Designing a minibinder against an alphaproteobacterial peptidase S1

The binder covered a surface of peptidase S1 from Alphaproteobacteria made mostly of loops, where leucine, proline and tyrosine side chains lay beside a group of acidic residues. All structures here were computed, and each outcome is a prediction from the modelled interface, not a measurement.

Target sequence: MALVAGPAGAQNINNDPIYATVNLSAGFDNDPYTVDLSSGGSNAASELGSPCSGYIATSPDVRLVYDAGSLPLIISVNSKADTTLVVNAPDGRWYCDDDGGNGNNPSVRFNSPRSGRYEVWVGTYGSGEMHSATLNISELYSQ

Starting binder, 80 residues: QSALARYLGEIDEETRELLEEIASPGVTLATAREAMAKAKELMPEFFGWLEFNGDEENDRKAFEALRLMAAKMLRYLEAQ

Structure prediction before any mutation:
């Protein structure tokens, strides 16, 4: 019996990202950096604790490897669907939508980001249905 | 078209000149307080979070942020 197996369907920061690994350093020119993806999945983000919500995939949608400087790091989602946002940051903590986005566009802002790996999930509010979305990574502005 | 691009397309000459001043070598940490205050007044959505508080590390980082943000905004304006 594999006694080290995690819960089935749980999100896993060690899995390869579904859509992209993005390498950025502070001051990057293509701001916002964008990744087109589909939201959703079978895992309830509420199991991570408040204020995390929505349904997300097991693997991260995007892995950001960020070399931080003096600018904030802002991760946001633009979609016609009601999406949610979940981030595991280099400190190992979970950060979820902080009301910084526009309308139903979730956003997570780090004013003093640490360098390292940010694992990003885009969820769907209310169900695990997949909807088209654009993930934005910016040092200037949330989408 | 991003919200940033739309916002920057509507800035007035005073704001553009301030961004150019901030991005220039003529503004240094020692001389940046007035430029910081003007940036926060004219573009609080972007610069409002920045503060000089007298701590050396904080103030160096805040100045770097001020300059990098201005430079990035000017690149958007030049690309339009």
């Amino acid at each position: 019996m594999a006694l080290v197996a995690g819960p089935a369907g749980a999100q896993n920061i060690n899995n390869d990202p579904i859509y992209a690994t993005v390498n950025l350093s502070a001051g990057f020119d293509n701001d916002p950096y964008t990744v087109d993806l589909s939201s959703g999945g079978s895992n309830a983000a509420s199991e991570l604790g408040s204020p995390c919500s929505g349904y997300i995939a097991t693997s991260p949608d995007v892995r950001l490897v960020y070399d931080a400087g003096s600018l904030p790091l802002i991760i946001s989602v633009n979609s016609k669907a009601d999406t949610t946002l979940v981030v595991n940051a280099p400190d190992g903590r979970w950060y979820c939508d902080d009301d910084g986005g526009n309308g139903n566009n979730p956003s997570v802002r780090f004013n003093s980001p640490r360098s390292g790996r940010y694992e990003v999930w885009v969820g769907t509010y209310g169900s695990g249905e997949m909807h088209s979305a654009t993930l934005n990574i910016s040092e200037l502005y949330s989408q | 078209q991003s919200a940033l691009a739309r916002y920057l397309g509507e800035i007035d000459e005073e704001t553009r000149e301030l961004l150019e001043e901030i991005a220039s070598p003529g503004v240094t940490l020692a001389t940046a307080r007035e430029a910081m205050a003007k940036a926060k007044e004219l573009m609080p959505e972007f610069f409002g979070w920045l503060e000089f508080n007298g701590d050396e590390e904080n103030d160096r980082k805040a100045f770097e942020a001020l300059r990098l943000m201005a430079a990035k905004m000017l690149r958007y304006l030049e690309a339009q």

At the start, binder residues A3, L4, F46, W49, L68 and M69 covered the target's hydrophobic L71, P72, L140 and Y141. Binder K72 formed salt bridges with target D31 and E139, as did binder R75 with target D29. Each trial edited the best binder so far, called the template.

Trial 1 made the edit L4->M in helix 1, where the leucine rested on target L140. Upon this edit, the complex was predicted to form about as readily, and the template stayed. Methionine kept that contact and also reached target D31, apparently serving as an equivalent hydrophobic side chain.

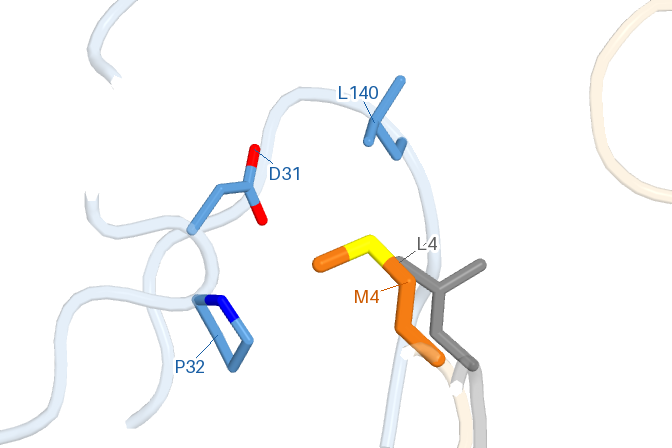
L4->M near target D31, P32 and L140, with the old side chain gray, the new one orange and target residues blue. Here and below, any dashes link polar atoms that lie close in one sampled model; only those that persist from model to model count as bonds in the text.

Trial 2 tried A65->F in helix 5, where the alanine sat against target S70. With the edit applied, predicted binding was reduced, and alanine was retained. The binder could no longer be placed reliably on the target; perhaps the ring needed more room than this spot offered.

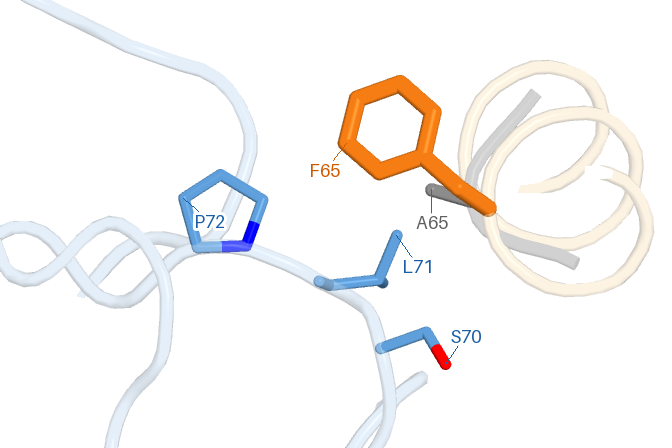
A65->F near target S70, L71 and P72.

Trial 3 introduced A3->H in helix 1, at an alanine touching target Y141. Once histidine was in the sequence, expected affinity was essentially unchanged, so the template stood. Histidine met the same tyrosine, and its extra bulk seemed to add nothing useful.

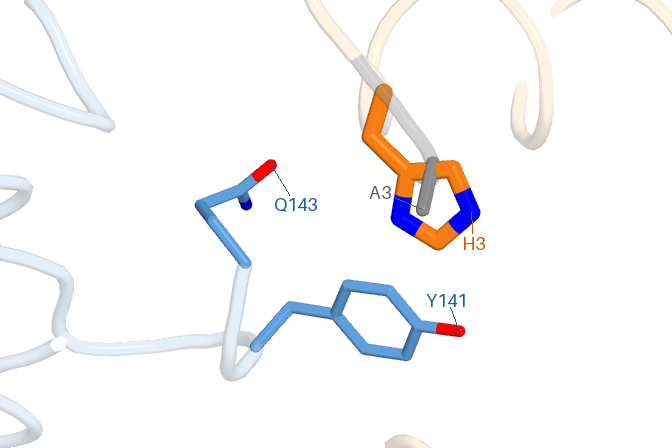
A3->H beside target Y141 and Q143.

Trial 4 assessed M69->F in helix 5, where the methionine lay against target L71 and L140. The predicted verdict was a loss, and the edit was dropped. No dependable bound arrangement emerged. A rigid ring may have fitted poorly between the two leucines, despite being hydrophobic.

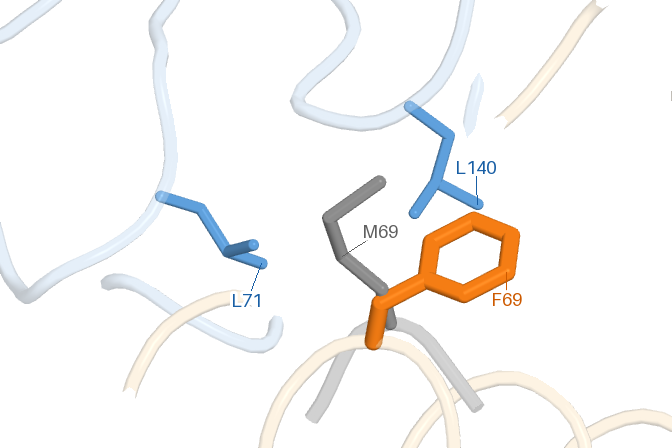
M69->F with target L71 and L140.

Trial 5 combined W49->I/Y76->R. The tryptophan, in a binder loop, rested on target P72, while the tyrosine in helix 5 grazed target D31. Relative to the template, the pair made the predicted interaction much weaker and was discarded. The binder's placement became uncertain. Losing aromatic surface was a possible cause, but this trial could not separate the edits.

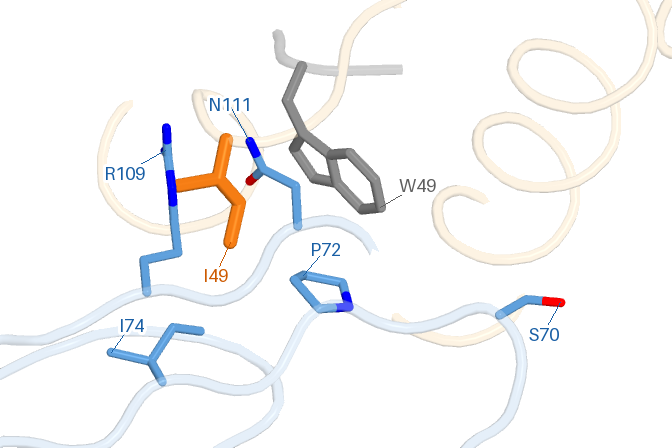
W49->I among target S70, P72, I74, R109 and N111.

Trial 6 returned to the binder leucine on target L140 with L4->V. Upon this edit, the modelled complex formed about as readily, and leucine stayed. Valine touched target D31, P32 and L140, suggesting that a smaller aliphatic group could do the same job.

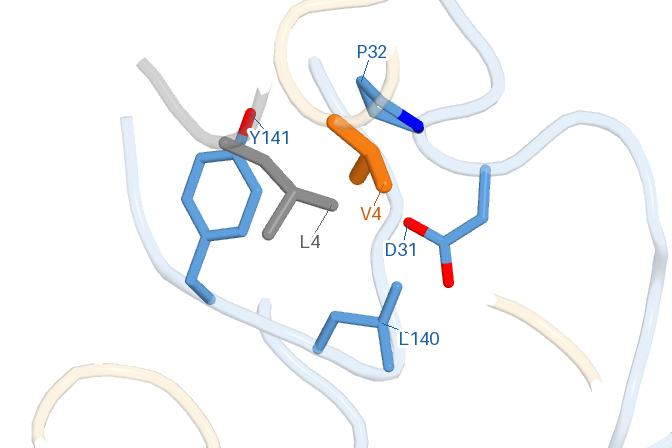
L4->V near target D31, P32, L140 and Y141.

Trial 7 made L68->A in helix 5, where the leucine leaned on target L71. With the edit applied, predicted binding was enhanced, and this design became the template. Alanine still touched L71, while binder W49 gained target R109 and N111, and binder L4 gained target Y141. Binder A3 left Y141, and binder E64 lost its hydrogen bond to target S70. The shorter side chain probably let the binder settle into a better overall fit.

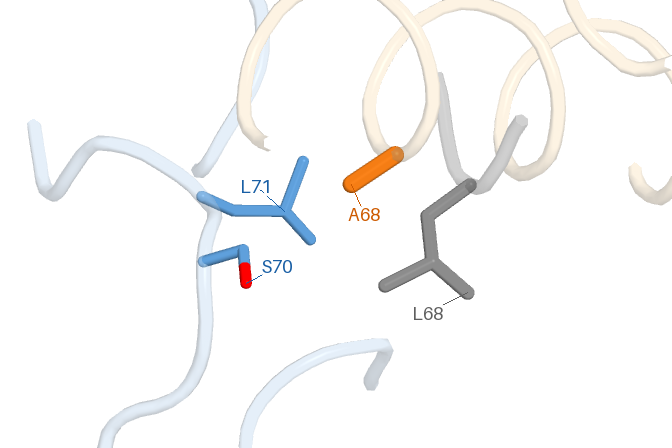
L68->A beside target S70 and L71.

Trial 8 tested L4->F, at a leucine now touching target L140 and Y141. Once phenylalanine was in the sequence, expected affinity was lower, and the edit was set aside. The ring kept both partners and binder S2 gained target P32, so the contacts did not explain the loss.

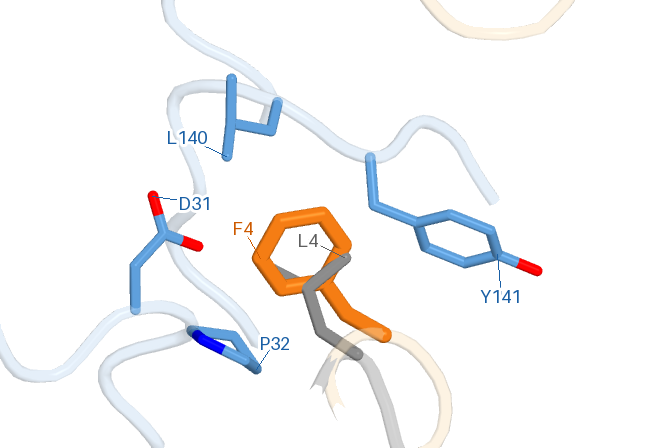
L4->F near target D31, P32, L140 and Y141.

Trial 9 assessed E45->F in helix 4, where the glutamate only brushed target Y141. The computed verdict was neutral, leaving the template as it was. Phenylalanine made fuller contact with the tyrosine, but an extra ring at this position appeared to be worth little.

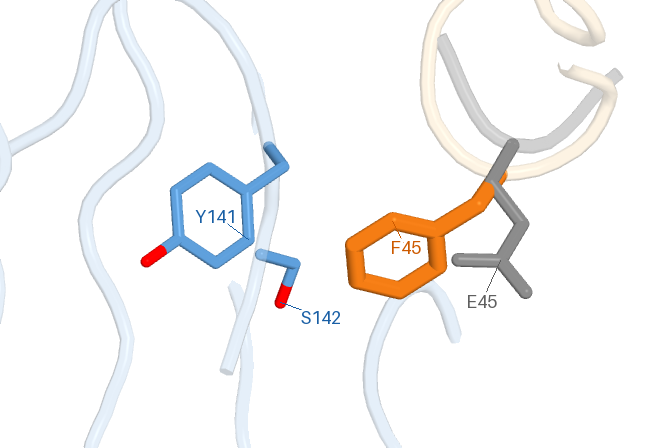
E45->F beside target Y141 and S142.

Trial 10 paired R67->K/Y76->M in helix 5. The arginine had no lasting contact with the target, and the tyrosine now grazed target D29. Relative to the template, the pair made the predicted interaction stronger, and both edits were carried forward. Lysine likewise found no steady partner, while methionine lightly touched target D31 and L140. Its flexible chain may have fitted more easily, but such faint contacts explained little, and neither edit could be credited alone.

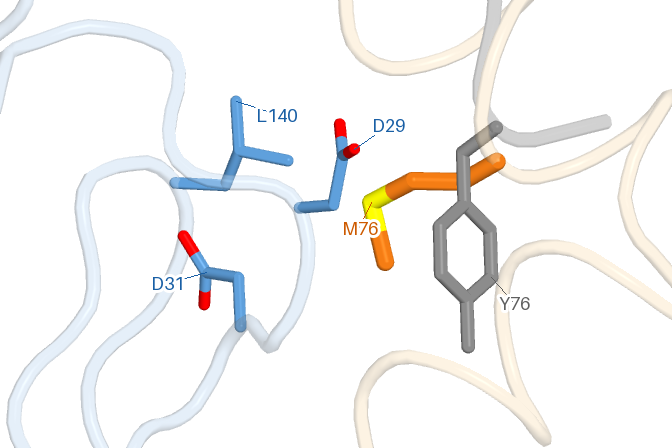
Y76->M near target D29, D31 and L140.

Trial 11 introduced Y7->R in helix 1, where the tyrosine had no consistent partner on the target. Upon this edit, the complex was predicted to form far more readily, giving a new template. Arginine lay against target Y141, while binder A3 regained Y141 and formed a backbone hydrogen bond to target Q143. Binder K72 lost a contact with target G27. Arginine's long chain and flat, charged tip suit aromatic rings, and it plausibly helped secure helix 1 against the end of the target chain.

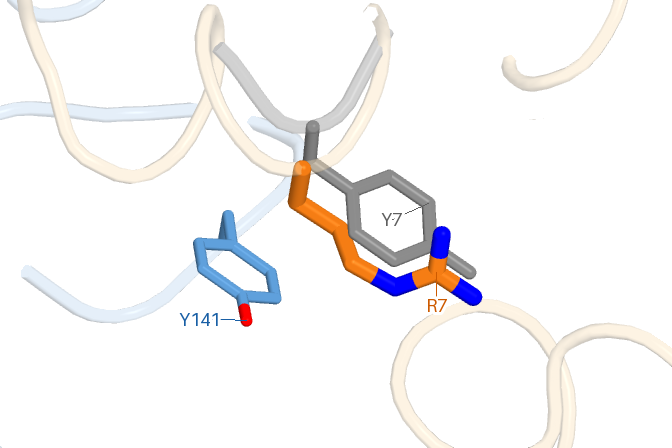
Y7->R beside target Y141.

Trial 12 combined R7->S/M76->R, replacing the arginine on target Y141 and the methionine now resting on target D31. With both applied, predicted binding was greatly reduced, and neither was kept. Serine made no steady contact, binder A3 lost its bond to target Q143, and binder E45 came away from Y141. The new R76 hydrogen-bonded to the backbone of target D29 and D31. Loosening around Y141 was a likely cause, though either edit could have contributed.

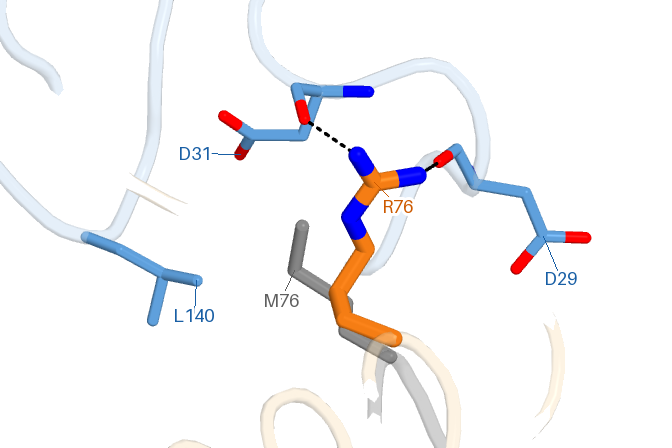
M76->R near target D29, D31 and L140.

Trial 13 tried W49->I alone, at the tryptophan spanning target P72, R109 and N111. Once isoleucine was in the sequence, expected affinity was lower, so tryptophan stayed. Of those partners isoleucine reached only N111, although binder A3 added a contact with target Q143. The broad indole ring probably covered the proline and arginine in a way that a short, branched chain could not.

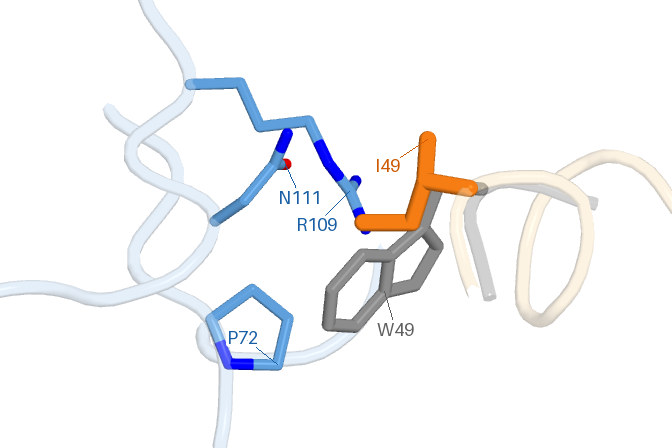
W49->I with target P72, R109 and N111.

Trial 14 assessed M69->L, where the methionine touched target L71, P72 and L140. The predicted verdict was neutral, and the template was unchanged. Leucine kept L71 and P72 but lost L140, while binder A3 and K72 gained contacts with target Q143 and G27, respectively. These small shifts may have balanced out.

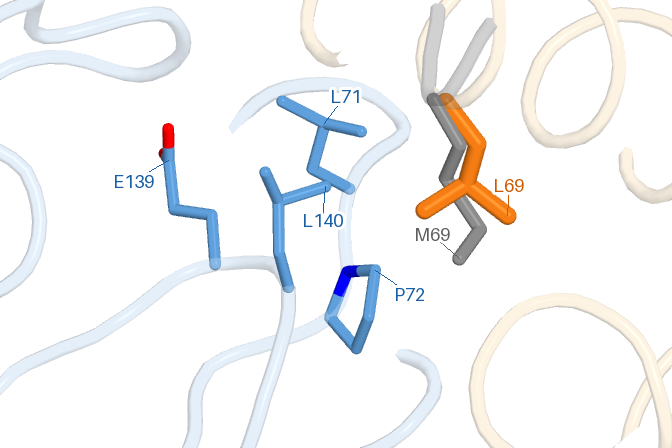
M69->L among target L71, P72, E139 and L140.

Trial 15 made F46->Y in helix 4, where the phenylalanine pressed against target L140 and Y141. Relative to the template, the edit made the modelled interaction much weaker and was rejected. Tyrosine kept both partners, but binder R7 lost Y141 and binder A3 lost its hydrogen bond to target Q143. The added hydroxyl was probably hard to accommodate in this hydrophobic spot and disturbed the seating of helix 1.

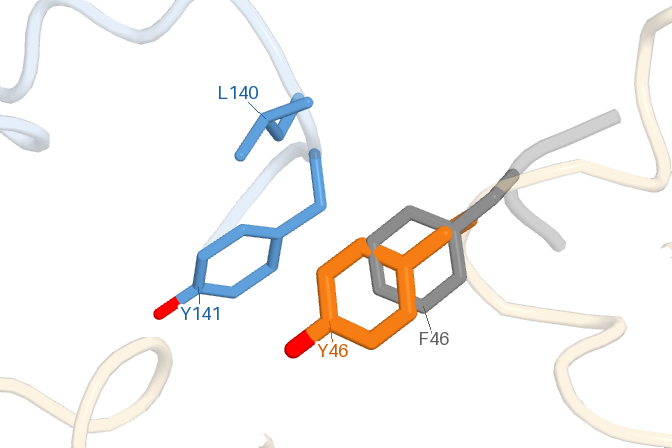
F46->Y beside target L140 and Y141.

Trial 16 joined M69->L/M76->R. The first methionine touched target L71, P72 and L140, and the second touched target D31. Upon these edits, the complex was predicted to form less readily, and the template stood. Leucine retained only L71, and arginine hydrogen-bonded to the backbone of D31. Since M69->L alone had been neutral, the arginine was the likelier cause, by itself or in combination. Its hydrogen bond may not have repaid the cost of drawing a charged group out of water.

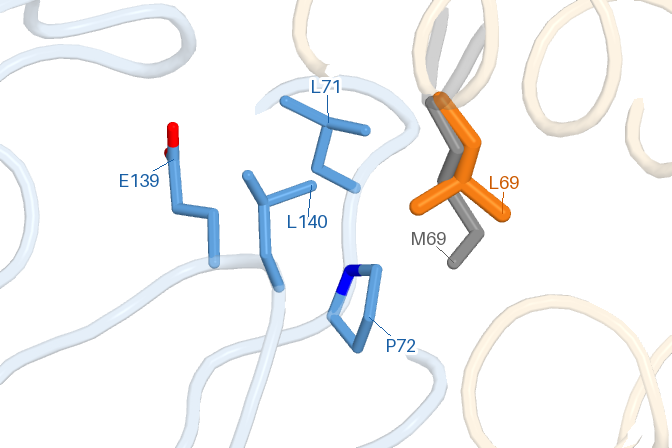
M69->L near target L71, P72, E139 and L140.

The best design came from trial 11 and carried Y7->R/R67->K/L68->A/Y76->M. It was predicted to bind far better than the start, with a confidently modelled interface.

Final binder: QSALARRLGEIDEETRELLEEIASPGVTLATAREAMAKAKELMPEFFGWLEFNGDEENDRKAFEALKAMAAKMLRMLEAQ

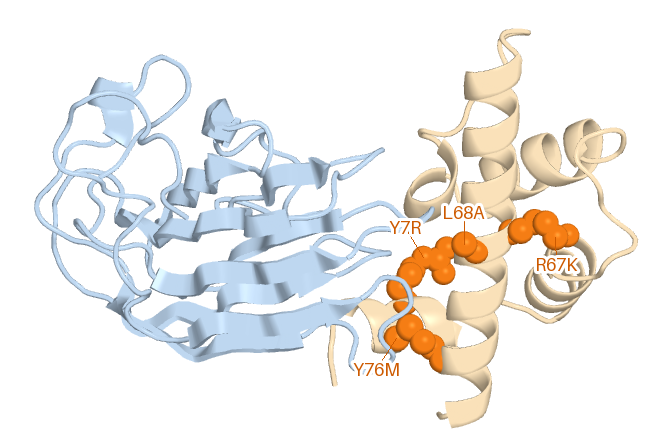
The whole final complex, with the target pale blue, the binder pale orange and the side chains that differ from the start as orange spheres.

Overall, the predictions favored a close hydrophobic fit over target L71, P72, L140 and Y141. On the binder, this meant phenylalanine at 46, tryptophan at 49, methionine or leucine at 69, a nonaromatic hydrophobic residue at 4, and small alanines at 65 and 68. Arginine at 7 was strongly favored beside target Y141. Binder K72 and R75 supplied salt bridges to target D29, D31 and E139, though neither was edited to test its worth. Methionine at 76 was favored as part of a pair with lysine at 67.

The predictions argued against phenylalanine at binder positions 4, 65 and 69, a hydroxyl on the ring at 46, and shrinking 49 to isoleucine. Every design with arginine at 76 also fared worse despite the acidic target residues nearby, although each carried a second edit.